User: How can a small helical binder grip a site where exposed nonpolar side chains, which offer no hydrogen bonds, lie beside loops rich in serine, asparagine and backbone polar groups? The target is a DUF4402 domain-containing protein from Polaromonas sp., and the binder has 64 residues.

Target sequence: MKTLKLLFALACAAATASTGWAQALVANQPLAFGSFAPGVSSGTVTVSAAGVRNSGGGVFLVPSGSGSVASYTVSGTSSATYAITLPSNGVVVLTSGPNSMAVNNFASSPVGAGLIGGGGTQTLTVGATLSVGSNQATGSYSGSFNVTAEYN

Starting binder: SDLPPLRKPDGATEEEYAVLLRVRRDYRRERRRARRRGEPPKMSEKEFKKYMEDLAEAFVKENQ

Computed backbone of the complex, before any changes:
Amino acid sequence: MKTLKLLFALACAAATASTGWAQALVANQPLAFGSFAPGVSSGTVTVSAAGVRNSGGGVFLVPSGSGSVASYTVSGTSSATYAITLPSNGVVVLTSGPNSMAVNNFASSPVGAGLIGGGGTQTLTVGATLSVGSNQATGSYSGSFNVTAEYN
Amino acid sequence: SDLPPLRKPDGATEEEYAVLLRVRRDYRRERRRARRRGEPPKMSEKEFKKYMEDLAEAFVKENQ
């Protein structure tokens, strides 16, 4: 792939379901922070669990380079509850060669625990905040993170 | 000191050009703040010119 010099940050989600009953997570789309230009000051890009992308500080979003919220279909027994585990701060980084940006403040919808609906599924979304350094090196950044849904 | 004129690069979208202009304004603002504080700017003019060229090139290549 020809190197894109614009920052494009894609965090690929690795979802794990662990149950004593069969429960599956099927990934619908990855967490993506989209396209943006770093500036001379540090800043952030946040994708909320509702799928809203915002920037802070010295980061300039490219509107047409939209991101996405991570989305999963959780399947299981109707009316069953499950616990949601998200990555801790300091665990996830996106990389482009030797360069990295941290991903923190993971958040989900539903929060903490989910409830399988009458149709046997529930949509689980996951957002987070990407830290962009001052003069962050351009490139395509990628990485992985774990999400766990587990019967109580 | 003066930065080179910023024309819209051939092959960049209007949105990308607006982003380039915003980055340039942000740099000018940061330089003024640094001067008021008696500090060097976070990025020299030479480094910033190179950065802007790299960013413009990336936008053009992404659209091809």

Advisor: It has to cover the nonpolar patches while supplying partners for any polar groups it buries. All structures and effects here come from computational prediction, not measurement. Each mutant is compared with the parent sequence, the best design up to that point.

User: Binder M43, in a loop, rests on target V40 and N135, while A58, in helix 2, meets target K5 and L6. Following M43E and A58Y, how does predicted binding compare with the parent's?

Advisor: It is predicted to be worse, and no reliable pose emerges. A charge beside valine or a bulky ring replacing a methyl could each be responsible.

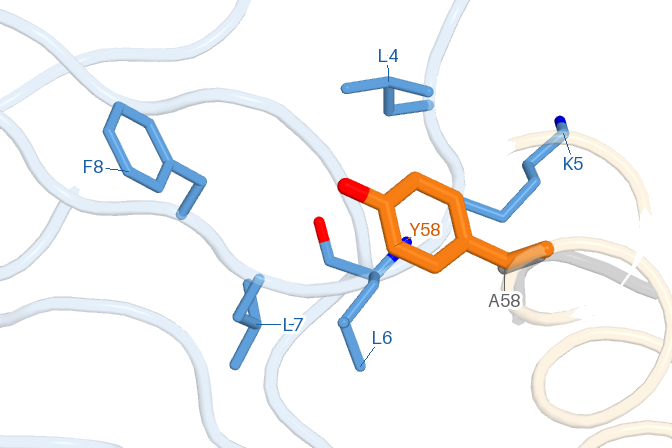
Binder A58Y, overlaid on the parent's pose near target K5 and L6, with the old side chain gray, the new one orange and target residues blue. Dashes in these pictures mark polar contacts in a single prediction; some don't hold up in repeat predictions, and the text doesn't count them.

User: Binder K8 has no lasting target contact, and V23, in helix 1, lies against target F60. What is the expected affinity change for K8L with V23I?

Advisor: A predicted decrease. The binder's placement is uncertain, so contacts cannot explain the drop or assign it to either mutation.

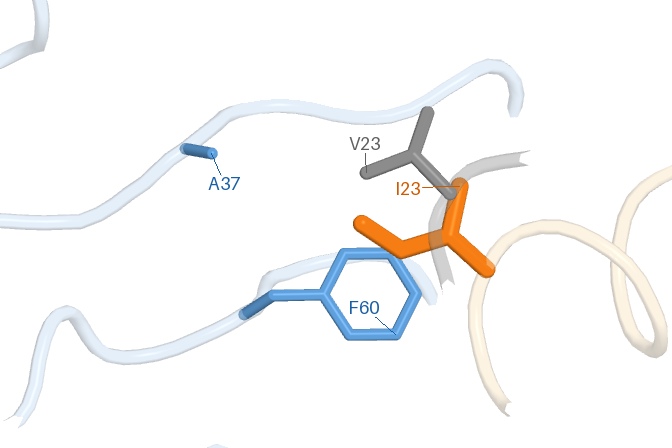
Binder V23I near target A37 and F60.

User: Binder E15, in helix 1, contacts target P63 and hydrogen-bonds to both the backbone and side chain of S64. Binder E62 grazes target L6 and S35. How do E15Y and E62N affect recognition?

Advisor: Recognition is predicted to suffer, with no dependable pose. Tyrosine probably cannot reproduce the carboxylate's hydrogen bonds, although E62N may contribute.

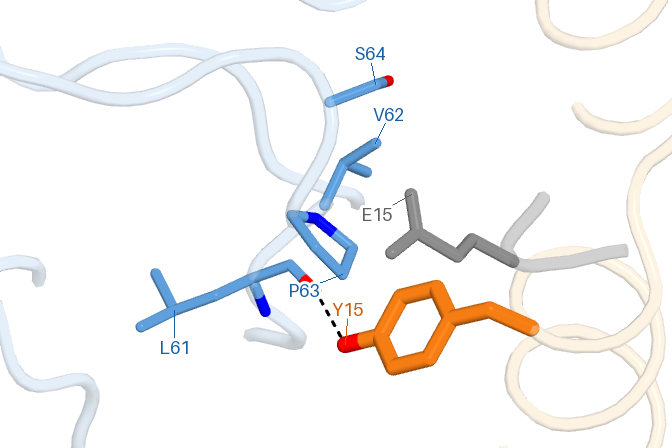
Binder E15Y near target V62, P63 and S64.

User: Tell me if E62M alone, at that lightly touching helix 2 position, compromises binding.

Advisor: No, predicted binding is about level, though the pose is uncertain. That tentatively suggests the carboxylate is dispensable here. The starting design remains the parent.

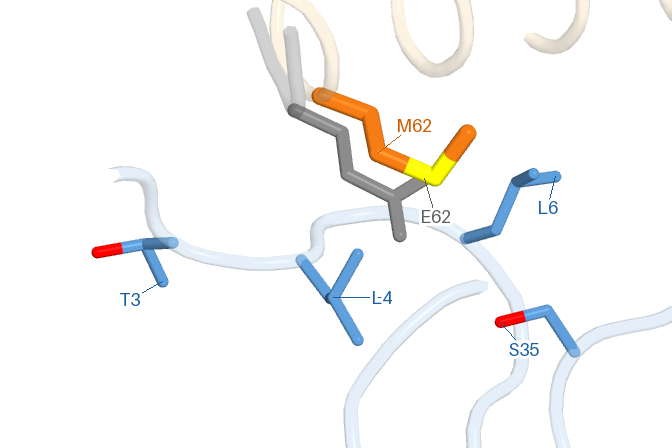
Binder E62M near target L6 and S35.

User: Binder E30, in helix 1, sits against target V40. Binder Y51, in helix 2, rests on target P38 and hydrogen-bonds to its backbone. Comment on whether E30Q with Y51H favours or disfavours binding.

Advisor: The pair strongly favours predicted binding and gives the new parent sequence. Q30 stays on V40, while H51 keeps both P38 interactions and adds packing and a hydrogen bond with target N135. Binder E15 also picks up target V62. Histidine's two ring nitrogens may let it bridge two polar partners, and glutamine removes a charge beside a nonpolar residue, but the credit cannot be divided.

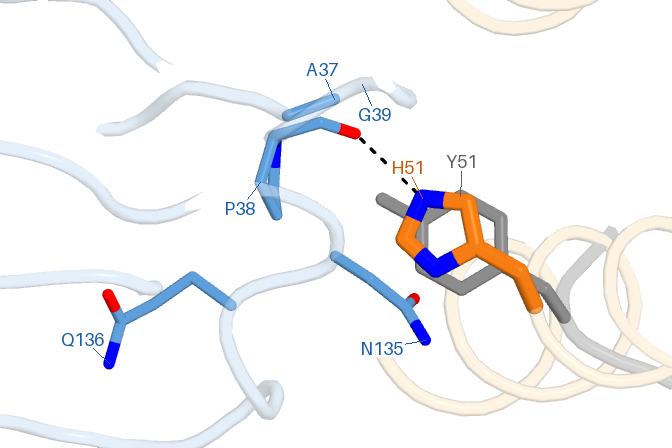
Binder Y51H near target P38 and N135.

User: Binder E15 now touches target V62, P63 and S64, with its hydrogen bonds intact. Where does E15M land relative to the parent?

Advisor: Below it in predicted binding. Methionine still lies on P63 and S64, but loses V62 and the hydrogen bonds. Since this is the only mutation, it suggests that packing alone cannot replace glutamate's polar grip.

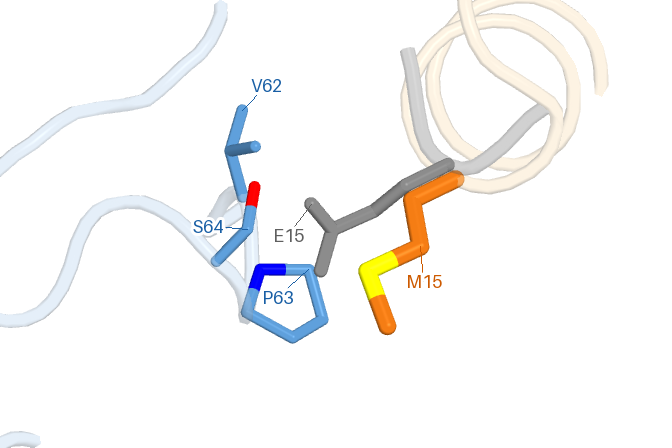
Binder E15M beside target V62, P63 and S64.

User: Binder K42, in the loop, hydrogen-bonds to target S41. Following K42G together with E15K, at the S64 contact, how does the mutant compare?

Advisor: It is predicted to bind far worse. K15 only brushes target P63, and G42 makes no persistent contact. Lysine cannot accept hydrogen bonds as glutamate does, and glycine has no side chain, so two polar attachments disappear together and both may matter.

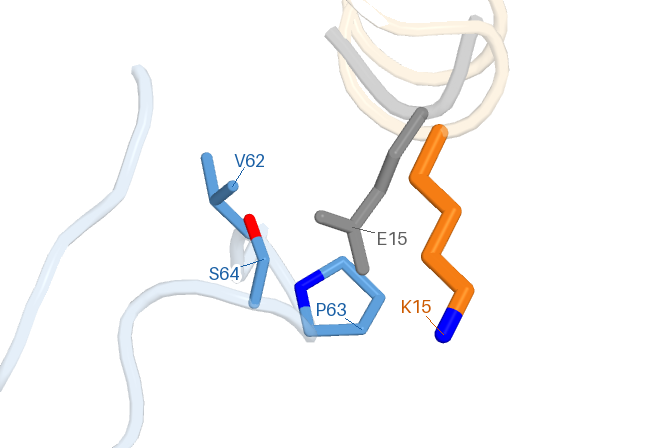
Binder E15K near target P63 and S64.

User: Binder D54, in helix 2, just reaches target T138. What is the expected affinity change for D54Y combined with E15L, again at the S64 contact?

Advisor: A large predicted decrease, without a trustworthy pose. Leucine, like methionine, lacks glutamate's hydrogen-bonding oxygens, which may explain part of it. The share due to D54Y is unknown.

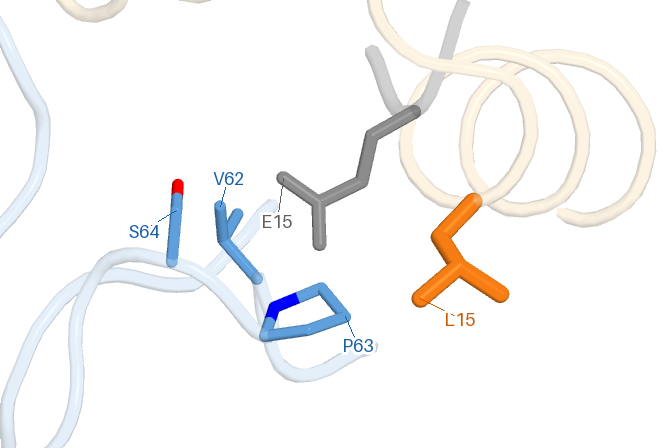
Binder E15L near target V62, P63 and S64.

User: Binder V19, in helix 1, nestles against target V62. Can you help me understand the effect of V19Y on recognition?

Advisor: Recognition suffers badly in the prediction, and the binder finds no convincing placement. The likely reason is size: a ring where valine fits could hold the helix away from the target strand.

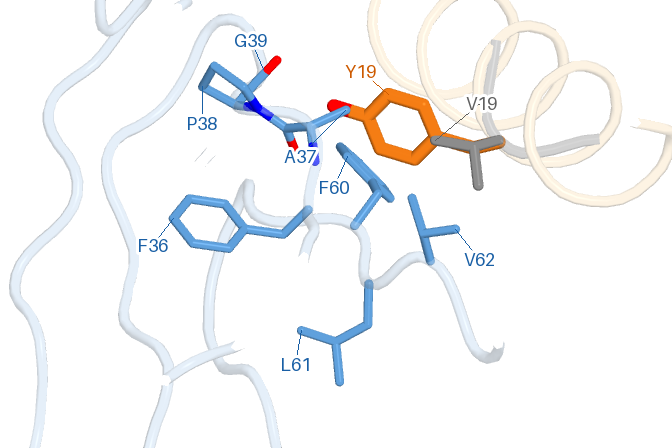
Binder V19Y, overlaid on the parent's pose near target F60 and V62.

User: Tell me if E15Q with V23I, where the binder meets target S64 and F60 respectively, compromises binding.

Advisor: Yes, predicted binding is compromised. I23 still touches F60, but Q15 retains only target P63, and binder M43 and H51 both lose target N135. Even glutamate's closest neutral relative misses the S64 hydrogen bonds, hinting that the carboxylate matters. Still, V23I appears in an earlier weaker mutant and may share the blame.

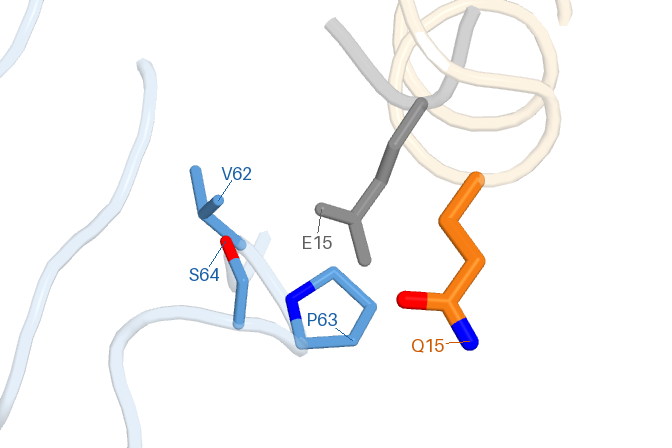
Binder E15Q near target P63 and S64.

User: Binder K42 bonds to target S41, and F59, in helix 2, leans on target V62. Does K42F with F59L favour or disfavour binding?

Advisor: It disfavours binding in the model. F42 trades the hydrogen bond for contact with target V40, and L59 meets target L6 instead of V62. Binder E62 gains target T3, but Q30 leaves V40 and I see L55 separated from target A37. The new contacts apparently fail to repay those lost.

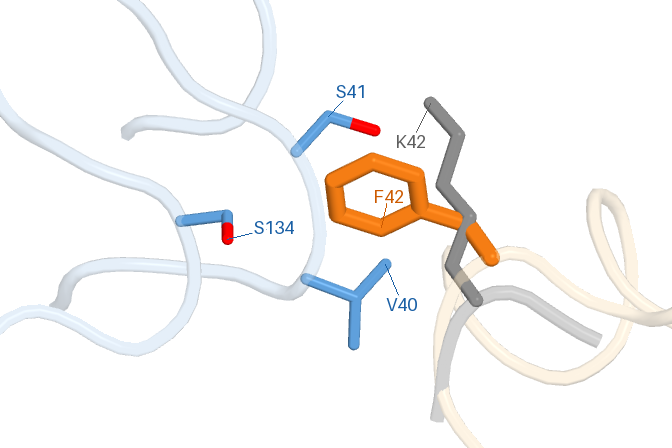
Binder K42F near target V40 and S41.

User: Binder Q30 touches target V40, and H51 bridges target P38 and N135. Where does Q30E with H51W land?

Advisor: Far below the parent, as predicted binding goes. E30 remains on V40, but binder Y27 loses it. W51 rests on target P38 and G39 with neither of histidine's hydrogen bonds. Its larger ring probably cannot make that bridge, though the restored charge may also hurt.

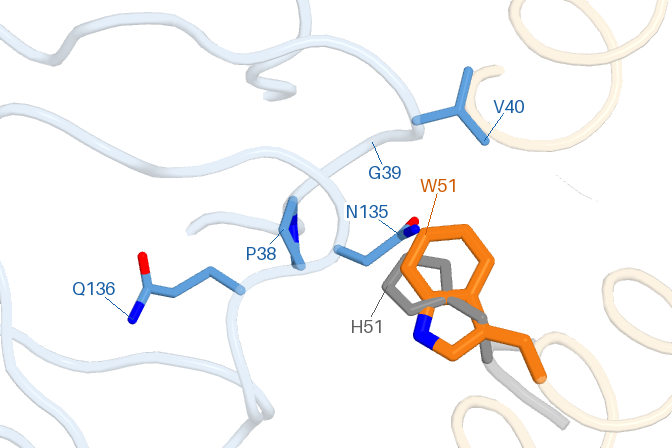
Binder H51W near target P38, G39 and N135.

User: Binder L55, in helix 2, covers target A37. Following L55I, how does the mutant compare with the parent?

Advisor: It is predicted to bind better and becomes the parent. I55 touches the same A37, so no new partner explains the gain. Branching closer to the backbone may simply fit this surface more snugly.

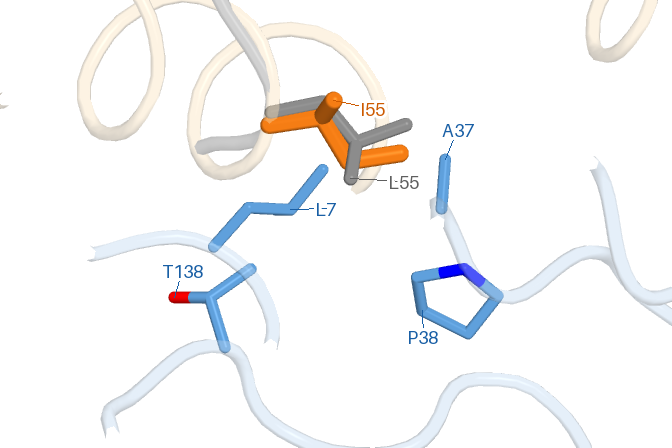
Binder L55I near target A37 and P38.

User: Binder E45, in helix 2, has no stable contact with the target. What is the expected affinity change for E45L?

Advisor: A predicted increase, and the mutation is carried forward. L45 makes no stable contact either, so the interface offers no explanation. An effect on the binder's own fold is possible.

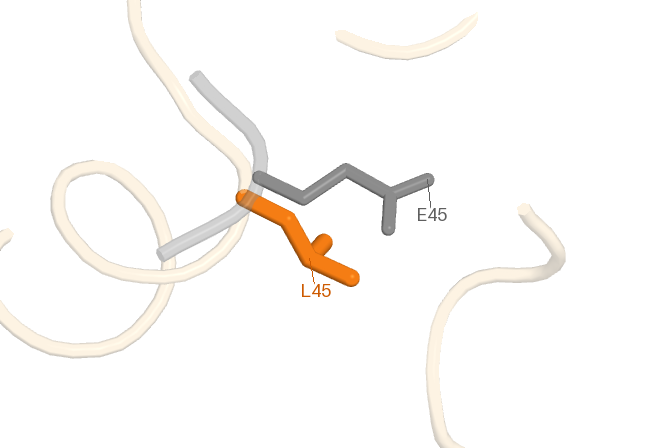
Binder E45L, with no target residue close enough to draw.

User: Binder V19 sits on target V62, while Q30 touches target V40 and now hydrogen-bonds to S41. What do V19R and Q30D do to recognition?

Advisor: Predicted recognition suffers greatly, with no credible pose. Arginine, like tyrosine, may be too large at position 19, and it adds charge at a nonpolar contact. The shorter aspartate may also fall short of V40 and S41.

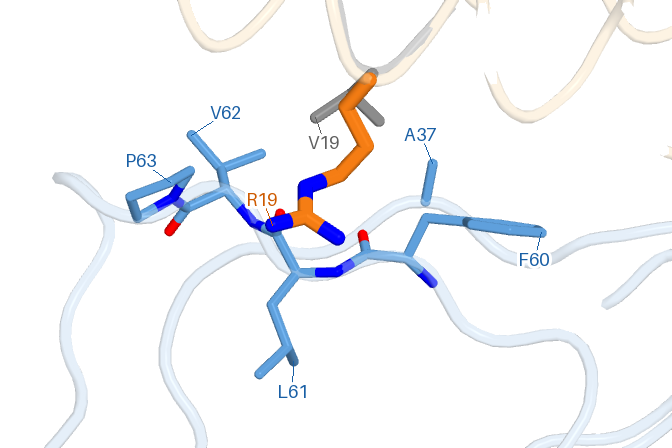
Binder V19R, overlaid on the parent's pose near target F60 and V62.

User: Tell me if Q30E with H51V compromises binding, given Q30's contacts with target V40 and S41, and H51's with target P38 and N135.

Advisor: Yes, severely, according to the prediction. The pose shifts, E30 keeps V40 but not the S41 bond, V51 hardly reaches N135, and binder F48 loses V40. Valine cannot form histidine's hydrogen bonds. However, both H51 replacements come with Q30E, so neither position's role is isolated.

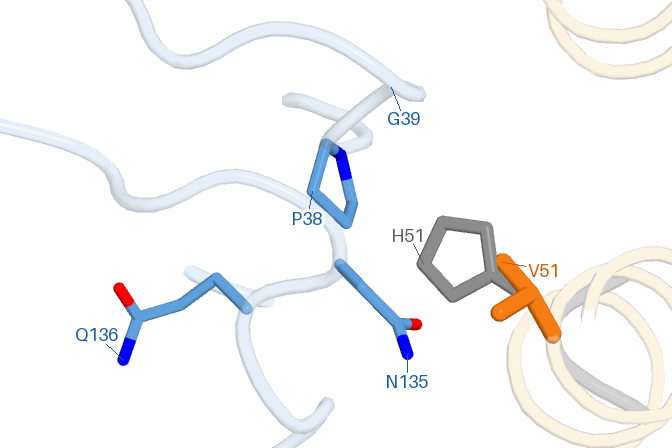
Binder H51V near target P38 and N135.

User: Binder E16, in helix 1, skims target V62, and A58 now lightly touches target L4, L6 and T138. Comment on whether E16Q with A58S favours or disfavours binding.

Advisor: It favours predicted binding, and both mutations join the parent. Q16 still skims V62, S58 grazes target T138 and G139, and binder V19 gains target F60. Less charge near V62 or a small polar group beside the loop could help, but such faint contacts settle little.

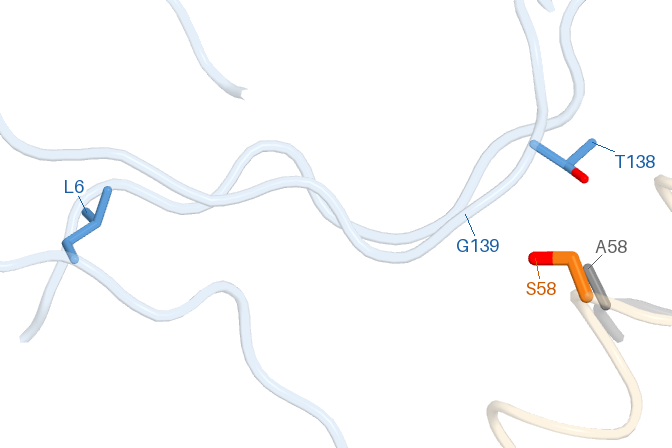
Binder A58S near target T138 and G139.

User: Binder V23 lies on target F60, and binder V60, in helix 2, has no regular target contact. Where does V23N with V60Y land?

Advisor: Its predicted binding falls far below the parent's. N23 keeps F60 and adds a hydrogen bond to the target's P38 backbone, while Y60 makes no lasting contact. That bond may not repay the cost of burying an amide, or tyrosine may disturb the binder itself.

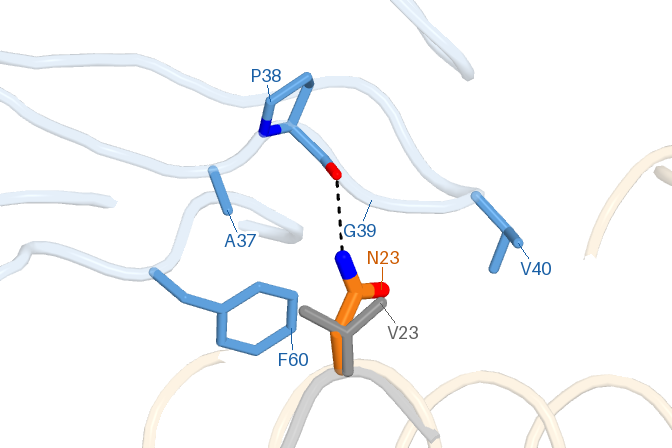
Binder V23N near target P38 and F60.

User: Which design is best overall?

Advisor: The one carrying E16Q, E30Q, E45L, Y51H, L55I and A58S. It is predicted to bind far better than the start, with a confidently modelled interface.

Final binder: SDLPPLRKPDGATEEQYAVLLRVRRDYRRQRRRARRRGEPPKMSLKEFKKHMEDIAESFVKENQ

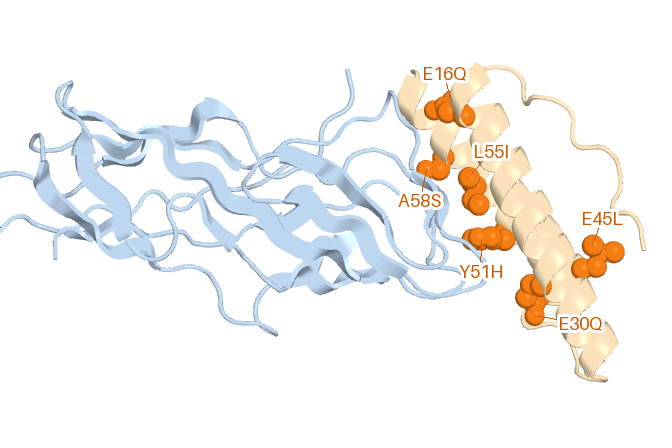
The final complex, with the target pale blue, the binder pale orange and side chains that differ from the start as orange spheres.

User: What does this target want from a binder?

Advisor: The predictions favour compact nonpolar packing flanked by well-placed hydrogen bonds. Binder V19 and V23 cover target F60, helped by R22 and D26, while V19 and F59 meet target V62. Isoleucine is preferred to leucine at binder position 55, against target A37, P38 and T138. Binder Y27, Q30, M43 and F48 surround target V40.

For polar contacts, the predictions favour binder E15 bonding to target S64, and H51 bridging the target's P38 backbone and N135, in company with neutral Q30. Binder K42 bonds to target S41, though it is never varied alone. Leucine at binder position 45 helps for unclear reasons, as do Q16 and S58 together.

The clearest things to avoid are bulk at binder position 19 and loss of the carboxylate at 15. Evidence from paired mutations also argues against an acid at 30, tryptophan or valine at 51, and replacing V23.